# Lab notebook: a nanobody against the small ribosomal subunit protein uS15

Target, uS15 from the Terrabacteria group: MALSKELKAQLVQEFGKNAKDTGSTTVQIAILTKEIDQLNAHLAKNIHDFHSSRSLLIKVGQRRSLINYLKKNDVAAYEEVANKLGFRR
Starting nanobody: QVQLVESGGGLVQAGGSLRLSCAASGRTSSIYLMAWFRQAPGKEREFVAAVNSDGETDYADSVKGRFTISRDNAKNTVFLQMNSLKPEDTAVYYCAALAVDYRGGRITIKDYWGQGTQVTVSS

The predicted pose of the binder on its target:
């Protein structure tokens, strides 16, 4: 599932104001989170869609890697992203 | 609740073979897809292969013809047979699963990941 250009622009504006690398990382996490939400909603109605299930795992794995990078390198940025996107601690 | 434990990693020479195993425990009947991913140092985690509950499989282009994913008839273990290994296959290999969670009458999809097993292919 692809995000609209408008939603991507909003996420860049909201999350892209941080430090260079951290800002880029937070934007990627936000985009992945919205894409994962769309895939979860789709799969709730289409559980046997193998292509979408594979895509969901790929995106979740990508987000996990970026979150781990942020936790190591900028805990404050991680906490902000987690609060804005509703992650559980 | 699903726990995944990988095994079978190790050091192997280029051109060699290795077989990875991933044992699932817990609420394994809710699992509808199992997959292997890998991550080399400094790189993003990448998809390797997947198999669903219907037996359908898919592979990354970089491993097609060399790797085979399969599962035990009991559905609790998935394997990755890796043949014709190359130095670029060196990575930590992760087992992953997607499971259906029925709580409060709602359907949600949960992802589960193992701890990873190191595969090193020497030239």
């Amino acid at each position: 599932m692809a995000l609209s250009k408008e939603l991507k622009a909003q996420l860049v504006q909201e999350f892209g104001k941080n430090a260079k690398d951290t800002g880029s990382t937070t934007v990627q996490i936000a985009i992945l989170t919205k894409e994962i939400d769309q895939l979860n909603a789709h799969l709730a109605k289409n559980i046997h869609d193998f292509h979408s299930s594979r895509s969901l795992l790929i995106k979740v794995g990508q987000r996990r890697s970026l979150i781990n990078y942020l936790k190591k390198n900028d805990v404050a940025a991680y906490e902000e992203v987690a609060n804005k996107l509703g992650f559980r601690r | 609740q699903v726990q995944l434990v990988e095994s079978g990693g190790g050091l192997v020479q280029a051109g060699g073979s290795l077989r990875l195993s991933c044992a699932a425990s817990g609420r394994t009947s809710s699992i509808y897809l199992m997959a292997w991913f890998r991550q080399a140092p400094g790189k993003e985690r990448e998809f390797v292969a997947a198999v669903n509950s219907d037996g359908e499989t898919d592979y990354a282009d970089s491993v097609k013809g060399r790797f085979t994913i399969s599962r035990d008839n009991a559905k609790n273990t998935v394997f990755l047979q890796m043949n014709s290994l190359k130095p670029e296959d060196t990575a930590v290999y992760y087992c992953a699963a997607l499971a259906v969670d029925y709580r409060g009458g709602r359907i949600t999809i949960k992802d589960y990941w193992g701890q990873g097993t190191q595969v090193t292919v020497s030239s």

The target was the small ribosomal subunit protein uS15, which binds ribosomal RNA as part of the small subunit. Every structure and every verdict on binding below was computed; nothing was measured at the bench. Residues are numbered sequentially along each chain as shown.

The site on the target was mostly helical. N40, L43 and A44 lay on one helical stretch, I47 and H48 in a loop, and F50, S53, R54, L56, L57, I58, V60, G61, R64 and S65 on helix beyond it. It was a greasy surface edged with positive charge.

In the starting model, the binder's CDR1 put Y32 against target I47, and L33 against F50, S53 and L57. In CDR2, A50, N52, E56 and D58 gathered around F50, and D58 also formed a salt bridge with R54. In CDR3, A96 and L98 covered L57, with L98 reaching S53 and L56 too; V100 met I47, I109 met L56, and D111 paired with R64. Framework residues F37, F47 and W113 added further nonpolar contact, while R45 sat near R64, a like charge. This design was the first reference.

## 1. A97W

Mutant 1 carried one substitution in CDR3, A97W. Note re A97W: predicted to improve affinity for the target. A97 had only grazed target L57, and W97 did no more than that, despite its much larger side chain. Elsewhere, the Y32 side chain gained a hydrogen bond to the backbone of H48, while I109 lost its contact with L56 and D111 its salt bridge with R64. These mixed changes did not explain the gain. W97 was carried into the reference.

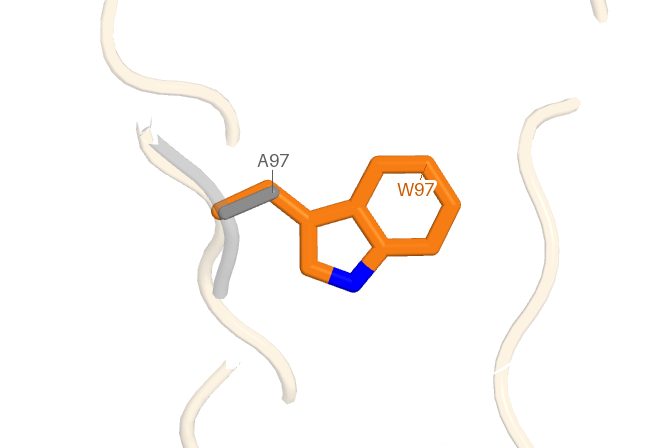
Close-up of A97W, with the old side chain in gray and the new one in orange; target residues would be blue, but none is close enough to be drawn. These views use one predicted model apiece and draw its polar contacts as dashes; only those that persist from model to model count as bonds in the text.

## 2. L33F

Mutant 2 changed CDR1 by L33F. The substitution probably improves binding, according to the prediction. L33 had rested on target F50, S53 and L57; F33 kept all three and added R54. The larger aromatic ring probably covered more of this mostly nonpolar patch. Y32 switched its hydrogen bond from the backbone of H48 to S53, and I109 regained L56 and formed a backbone hydrogen bond to N40. F33 joined W97 in the reference.

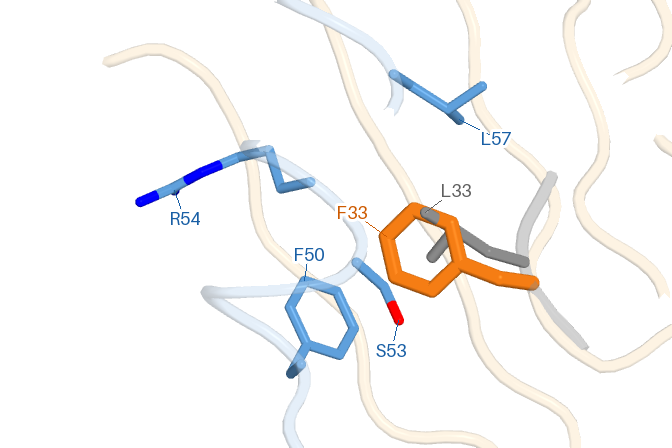
Close-up of L33F with target residues F50, S53, R54 and L57.

## 3. Y32W and D54Y

Mutant 3 paired Y32W in CDR1 with D54Y in CDR2. Provided both are present, the binder's hold on the target is expected to loosen. W32 kept the contact with I47 and the hydrogen bond to S53, and gained another to the backbone of I47. Y54 kept the hydrogen bond that D54 had made to H48 and also lay against that residue. The only listed loss was the I109 backbone hydrogen bond to N40. On contacts alone the result was unexplained, and the pair could not be separated. The reference stayed as it was.

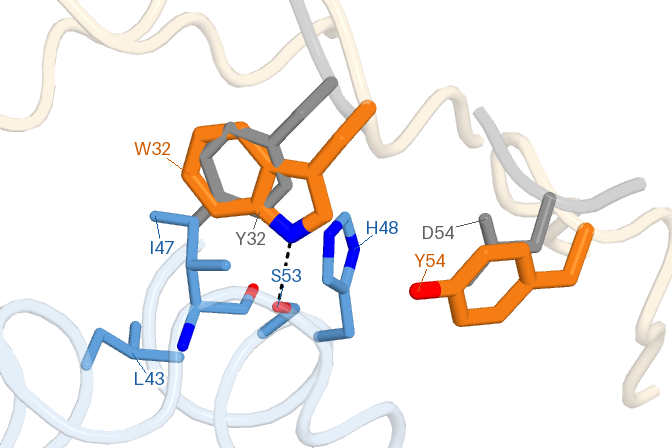
Close-up of Y32W and D54Y with target residues L43, I47, H48 and S53.

## 4. E56M

Mutant 4 carried E56M, in CDR2. For binding to the target, E56M is predicted to be neutral. E56 had leaned on target F50, and M56 did the same. Exchanging a charged side chain for a nonpolar one of similar length left this contact in place, so the charge itself probably mattered little here. The reference kept E56.

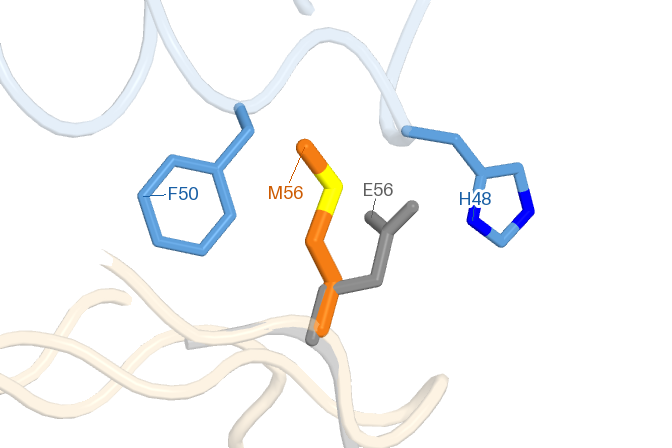
Close-up of E56M with target residues H48 and F50.

## 5. I107V

Mutant 5 carried I107V, in CDR3. I107V in the binder: likely on par with the reference. Both side chains touched target A44. Valine is only slightly smaller than isoleucine and just as nonpolar, which probably explains the small effect. The I109 backbone hydrogen bond to N40 disappeared from the model without a visible penalty. The reference kept I107.

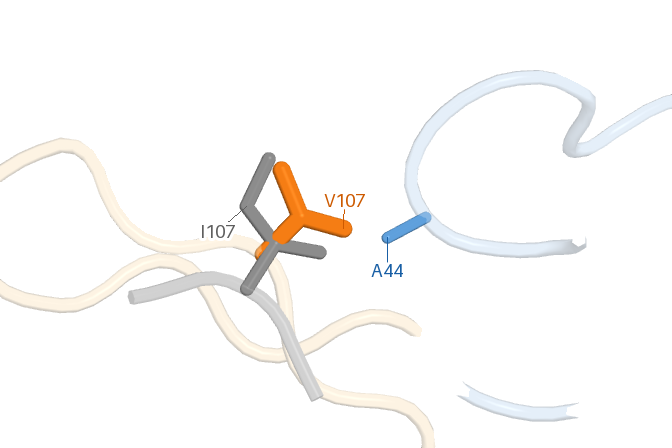
Close-up of I107V with target residue A44.

## 6. F33Q

Mutant 6 returned to CDR1 with F33Q. The binder bearing F33Q is predicted to stick to the target far worse than the reference. Q33 still met F50, S53 and L57, and gained a hydrogen bond to S53, but it lost the contact with R54. Around it, the Y32 hydrogen bond to S53, the D54 hydrogen bond to H48 and the A96 contact with L57 all went. The likely reason is that a polar amide was a poor replacement for an aromatic ring on a greasy surface, and one new hydrogen bond did not make up for it. The reference kept F33.

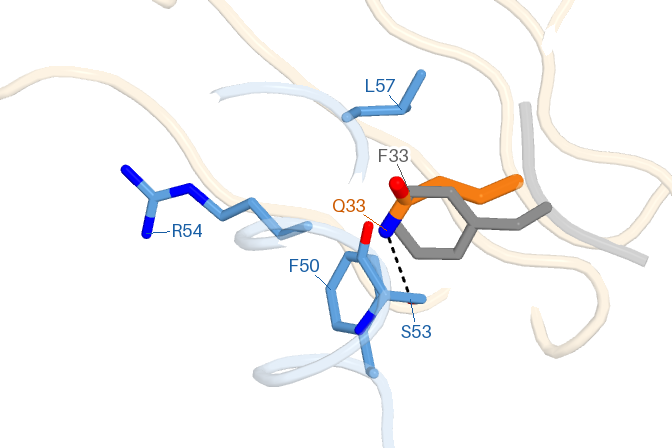
Close-up of F33Q with target residues F50, S53, R54 and L57.

## 7. F33A

Mutant 7 carried F33A at the same CDR1 position. Note re F33A: predicted to weaken affinity for the target, and by a wide margin. F33 had covered F50, S53, R54 and L57; for A33 the model gave no placement reliable enough to read contacts from. Alanine is nonpolar but small, so it probably left much of that surface uncovered. The reference was unchanged.

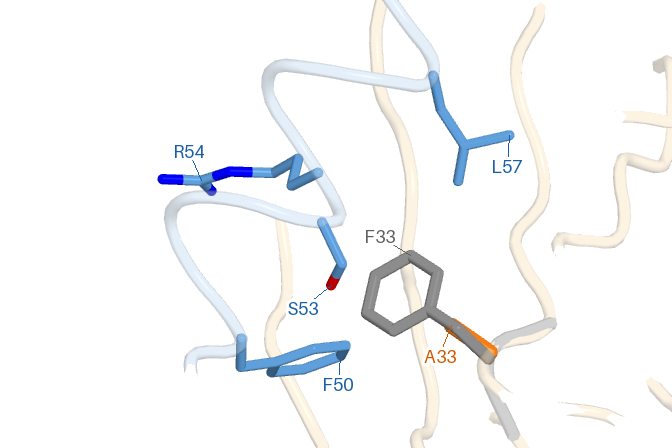
Close-up of F33A with target residues F50, S53, R54 and L57.

## 8. Y32P and F33Q

Mutant 8 combined two neighboring CDR1 substitutions, Y32P and F33Q. Together they probably impair binding, with a large predicted loss. P32 still touched I47 but had no side chain able to hydrogen bond to S53. Q33 kept F50 and a hydrogen bond to S53, and lost its contacts with R54 and L57. D54 and I109 also lost their hydrogen bonds, to H48 and N40, and I109 came away from L56. F33Q had already been predicted to be far worse alone, so the share due to Y32P stayed unknown. The reference kept Y32 and F33.

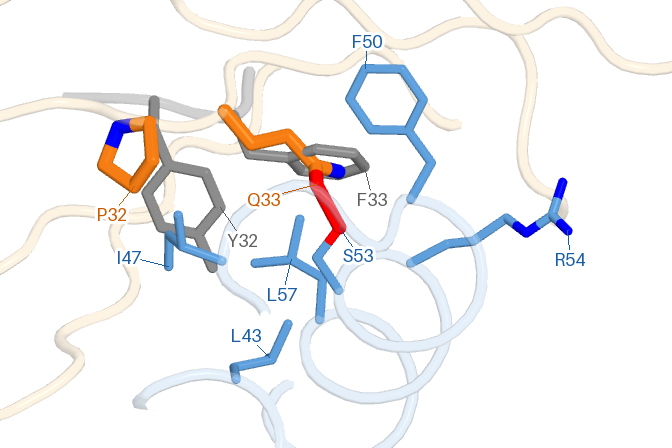
Close-up of Y32P and F33Q with target residues L43, I47, F50, S53, R54 and L57.

## 9. L98M

Mutant 9 carried L98M, in CDR3. Provided L98M is present, the binder's hold on the target is expected to loosen greatly. Yet M98 touched the same three target residues as L98: S53, L56 and L57. The hydrogen bonds from Y32 to S53 and from the I109 backbone to N40 were lost. Methionine is nonpolar too, but longer and more flexible, so it may have fitted less well; the contacts alone did not account for so large a drop. The reference kept L98.

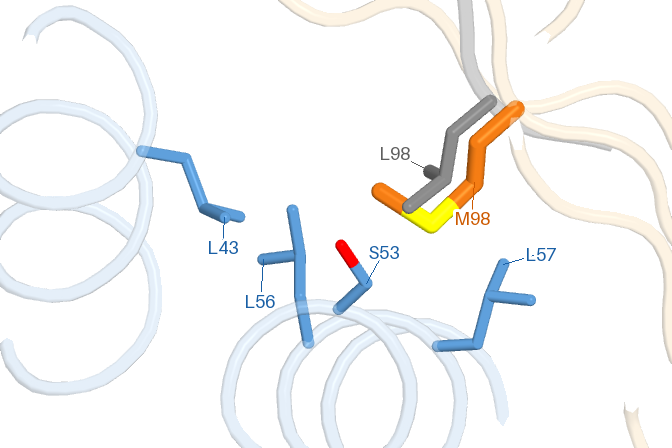
Close-up of L98M with target residues L43, S53, L56 and L57.

## 10. D54Q

Mutant 10 carried D54Q, in CDR2. For binding to the target, D54Q is predicted to be neutral. D54 had made a hydrogen bond to H48; Q54 lay against H48 without one. The trade of a negative charge for a neutral amide seemed to cost nothing, which suggests that neither the charge nor that hydrogen bond was essential. The reference kept D54.

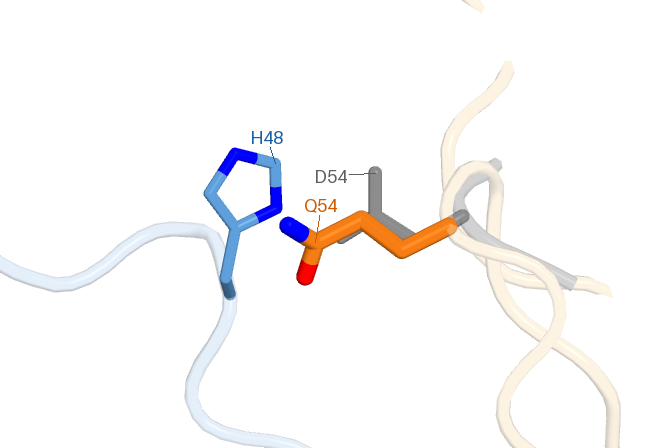
Close-up of D54Q with target residue H48.

## 11. D54R and W97A

Mutant 11 paired D54R in CDR2 with W97A in CDR3, the latter restoring the starting residue. D54R with W97A in the binder: likely a better binder than the reference. R54 gave up the hydrogen bond of D54 to H48 and lay against that residue instead. A97, like W97, only skimmed L57. The contacts did not show which substitution helped, or whether both did. The new reference carried R54 and A97, and kept F33.

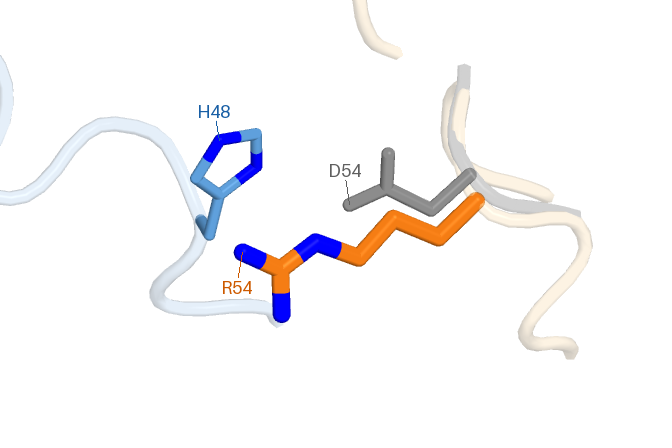
Close-up of D54R, from the mutant that also carried W97A, with target residue H48.

## 12. I107V

Mutant 12 tested I107V again, now on the new reference. The binder bearing I107V is predicted to stick to the target as well as the reference. Valine again met A44 just as isoleucine had, and no other contact was lost. The slight reduction in size was probably too small to matter in either background. The reference kept I107.

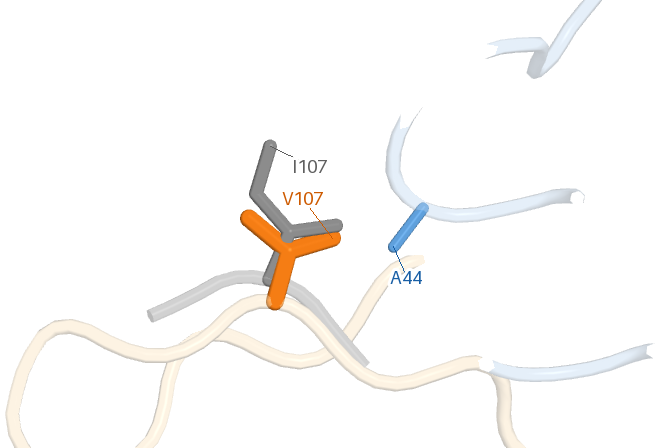
Close-up of I107V, in the later background, with target residue A44.

## 13. L98N and T108A

Mutant 13 combined two CDR3 substitutions, L98N and T108A. Note re L98N with T108A: predicted to weaken affinity for the target greatly. N98 held on to L57 but lost S53 and L56. T108 had made only slight contact with N40, and A108 made none that lasted. The hydrogen bonds from Y32 to S53 and from the I109 backbone to N40 also went. A polar side chain probably suited this nonpolar patch badly, though this mutant alone could not assign the blame. The reference stayed.

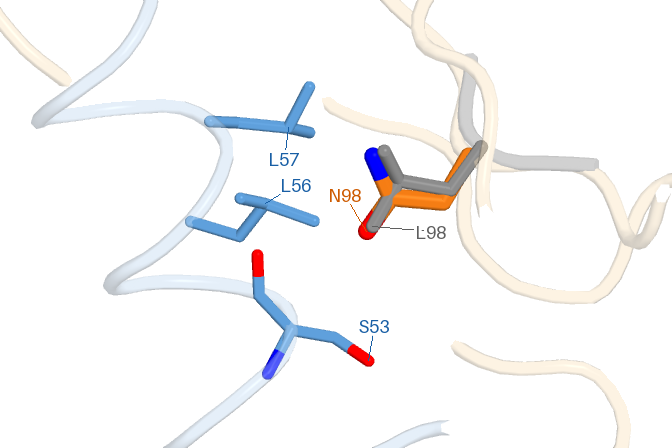
Close-up of L98N, from the mutant that also carried T108A, with target residues S53, L56 and L57.

## 14. L98N

Mutant 14 carried L98N without a partner. The substitution probably impairs binding, again with a large predicted loss. N98 touched L57 and its side chain formed a hydrogen bond to the backbone of S53, but the contact with L56 was gone. Y32 and I109 lost the same hydrogen bonds as before, and W113 lost R64. L98N was thus enough for a large predicted drop without T108A, probably because asparagine is smaller and more polar than leucine. The reference kept L98.

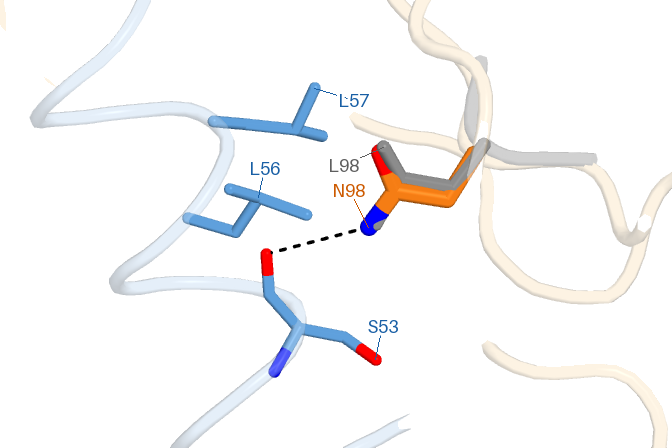
Close-up of L98N alone with target residues S53, L56 and L57.

## 15. E56R

Mutant 15 carried E56R, in CDR2. Provided E56R is present, the binder's hold on the target is expected to hold steady. R56 stayed against F50 and added a hydrogen bond to H51. Even a reversal of charge was tolerated, which suggests that position 56 was not relying on charge, and the extra hydrogen bond brought no predicted gain. The reference kept E56.

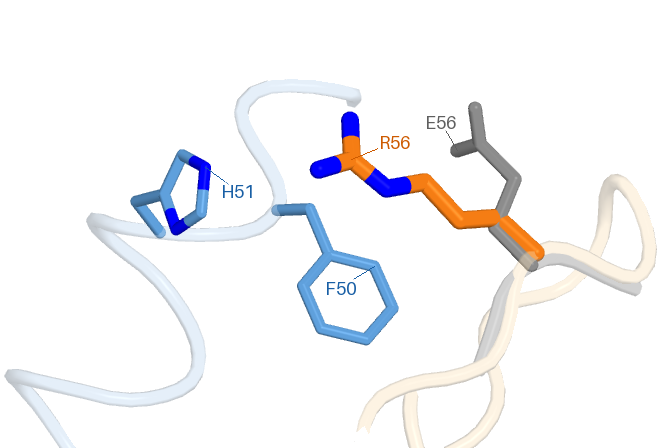
Close-up of E56R with target residues F50 and H51.

## 16. T57M

Mutant 16 carried T57M, next along CDR2. For binding to the target, T57M is predicted to be neutral. T57 had brushed F50 only lightly, and M57 did the same. The longer, nonpolar side chain found no new surface, which probably explains the lack of effect. The reference kept T57.

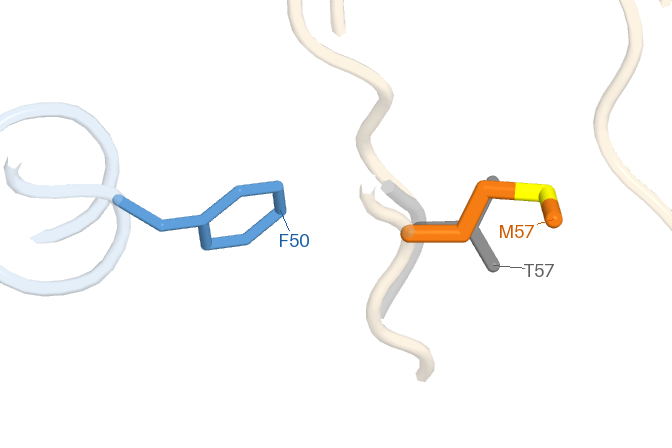
Close-up of T57M with target residue F50.

## 17. Y32L and R54Y

Mutant 17 paired Y32L in CDR1 with R54Y in CDR2. Y32L with R54Y in the binder: likely a poorer binder than the reference. L32 still met I47 but could not form the hydrogen bond that Y32 had made to S53. Y54 stayed against H48 and gained a hydrogen bond to it. V100 lost I47, and I109 lost L56. The lost polar contact at position 32 may have contributed, but the two substitutions were not separated. The reference kept Y32 and R54.

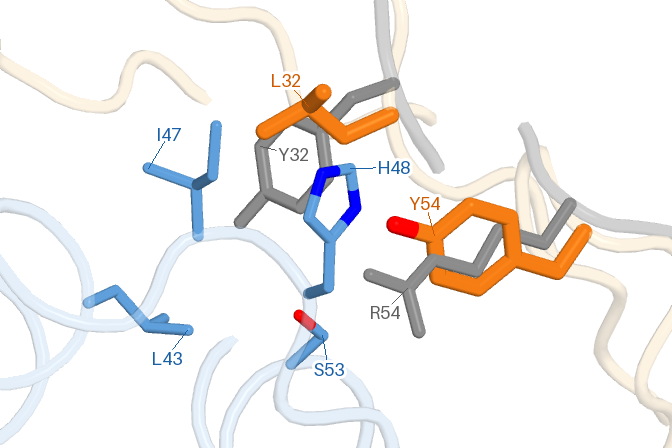
Close-up of Y32L and R54Y with target residues L43, I47, H48 and S53.

## 18. F33E

Mutant 18 carried F33E, in CDR1. The binder bearing F33E is predicted to stick to the target far worse than the reference. E33 met F50, S53 and L57 and made a hydrogen bond to S53, but not the contact with R54. Y32 lost its own hydrogen bond to S53, A96 lost L57, and the I109 backbone lost N40. A charged side chain probably paid too much to sit among nonpolar residues. The reference kept F33.

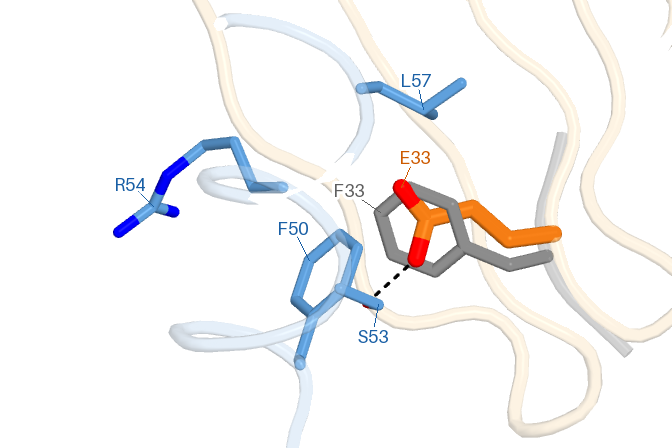
Close-up of F33E with target residues F50, S53, R54 and L57.

## 19. F33I

Mutant 19 carried F33I, a nonpolar replacement at the same position. Note re F33I: predicted to weaken affinity for the target by a large margin. I33 kept F50, S53 and L57 but lost R54; A96 and W113 both lost L57, and the I109 backbone lost N40. Isoleucine is greasy but has no aromatic ring, so nonpolar character alone was probably not enough. The reference kept F33.

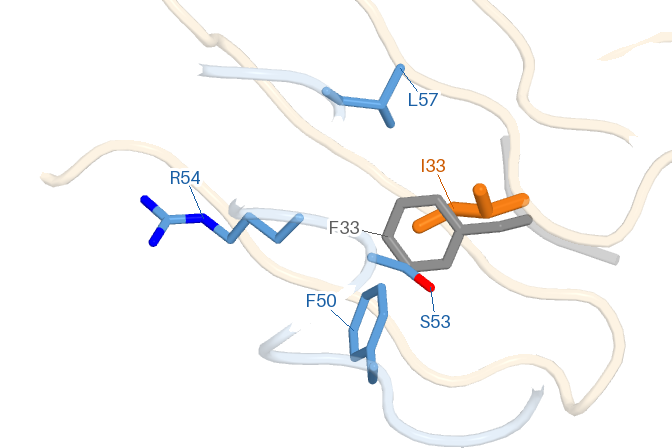
Close-up of F33I with target residues F50, S53, R54 and L57.

## The final reference

The best design overall was mutant 11, which differed from the starting nanobody by L33F and D54R; position 97 was back to alanine. It was predicted to bind far better than the start, with moderate confidence in the modelled interface.

Final nanobody: QVQLVESGGGLVQAGGSLRLSCAASGRTSSIYFMAWFRQAPGKEREFVAAVNSRGETDYADSVKGRFTISRDNAKNTVFLQMNSLKPEDTAVYYCAALAVDYRGGRITIKDYWGQGTQVTVSS

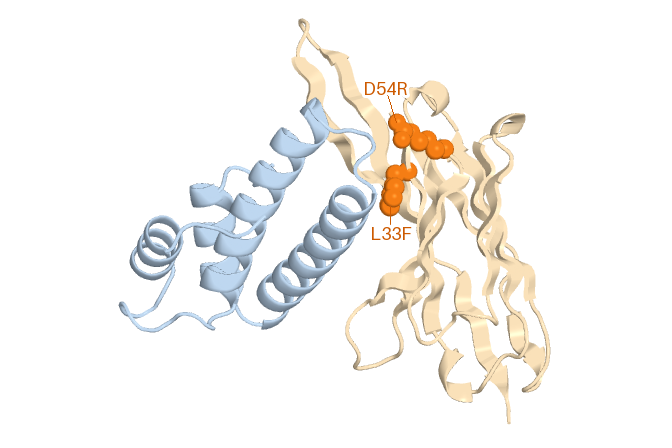
The whole final complex, with the target in pale blue, the binder in pale orange, and the side chains that differ from the start as orange spheres.

## What this target wants from a binder

The predictions favor a nonpolar core pressed onto target F50, S53, L56 and L57. Binder position 33 carried much of it and called for phenylalanine: leucine was the weaker starting residue, and glutamine, alanine, glutamate and isoleucine were all predicted to be far worse. Position 98 called for leucine; asparagine, and even methionine, brought large predicted losses.

Tyrosine is the safe choice at position 32, where it touched I47 and hydrogen bonded to S53. Its replacements were only tried alongside other substitutions, so that advice is provisional. At position 54, facing H48, aspartate and glutamine came out level. Arginine was part of a better design, but it arrived with W97A, so its own value is unproven. Position 97 remains open, since tryptophan and alanine each appeared in an improvement.

Positions 56, 57 and 107 tolerated the changes tried and offer room for adjustments made for other reasons. D58 and D111, modelled in salt bridges with R54 and R64, were never varied; keeping them is sensible, but untested.

What to avoid is polar or undersized side chains at position 33, and any of the tested replacements for L98. A new hydrogen bond was no reliable sign of improvement: F33Q, F33E and L98N each gained one and were still predicted to bind far worse.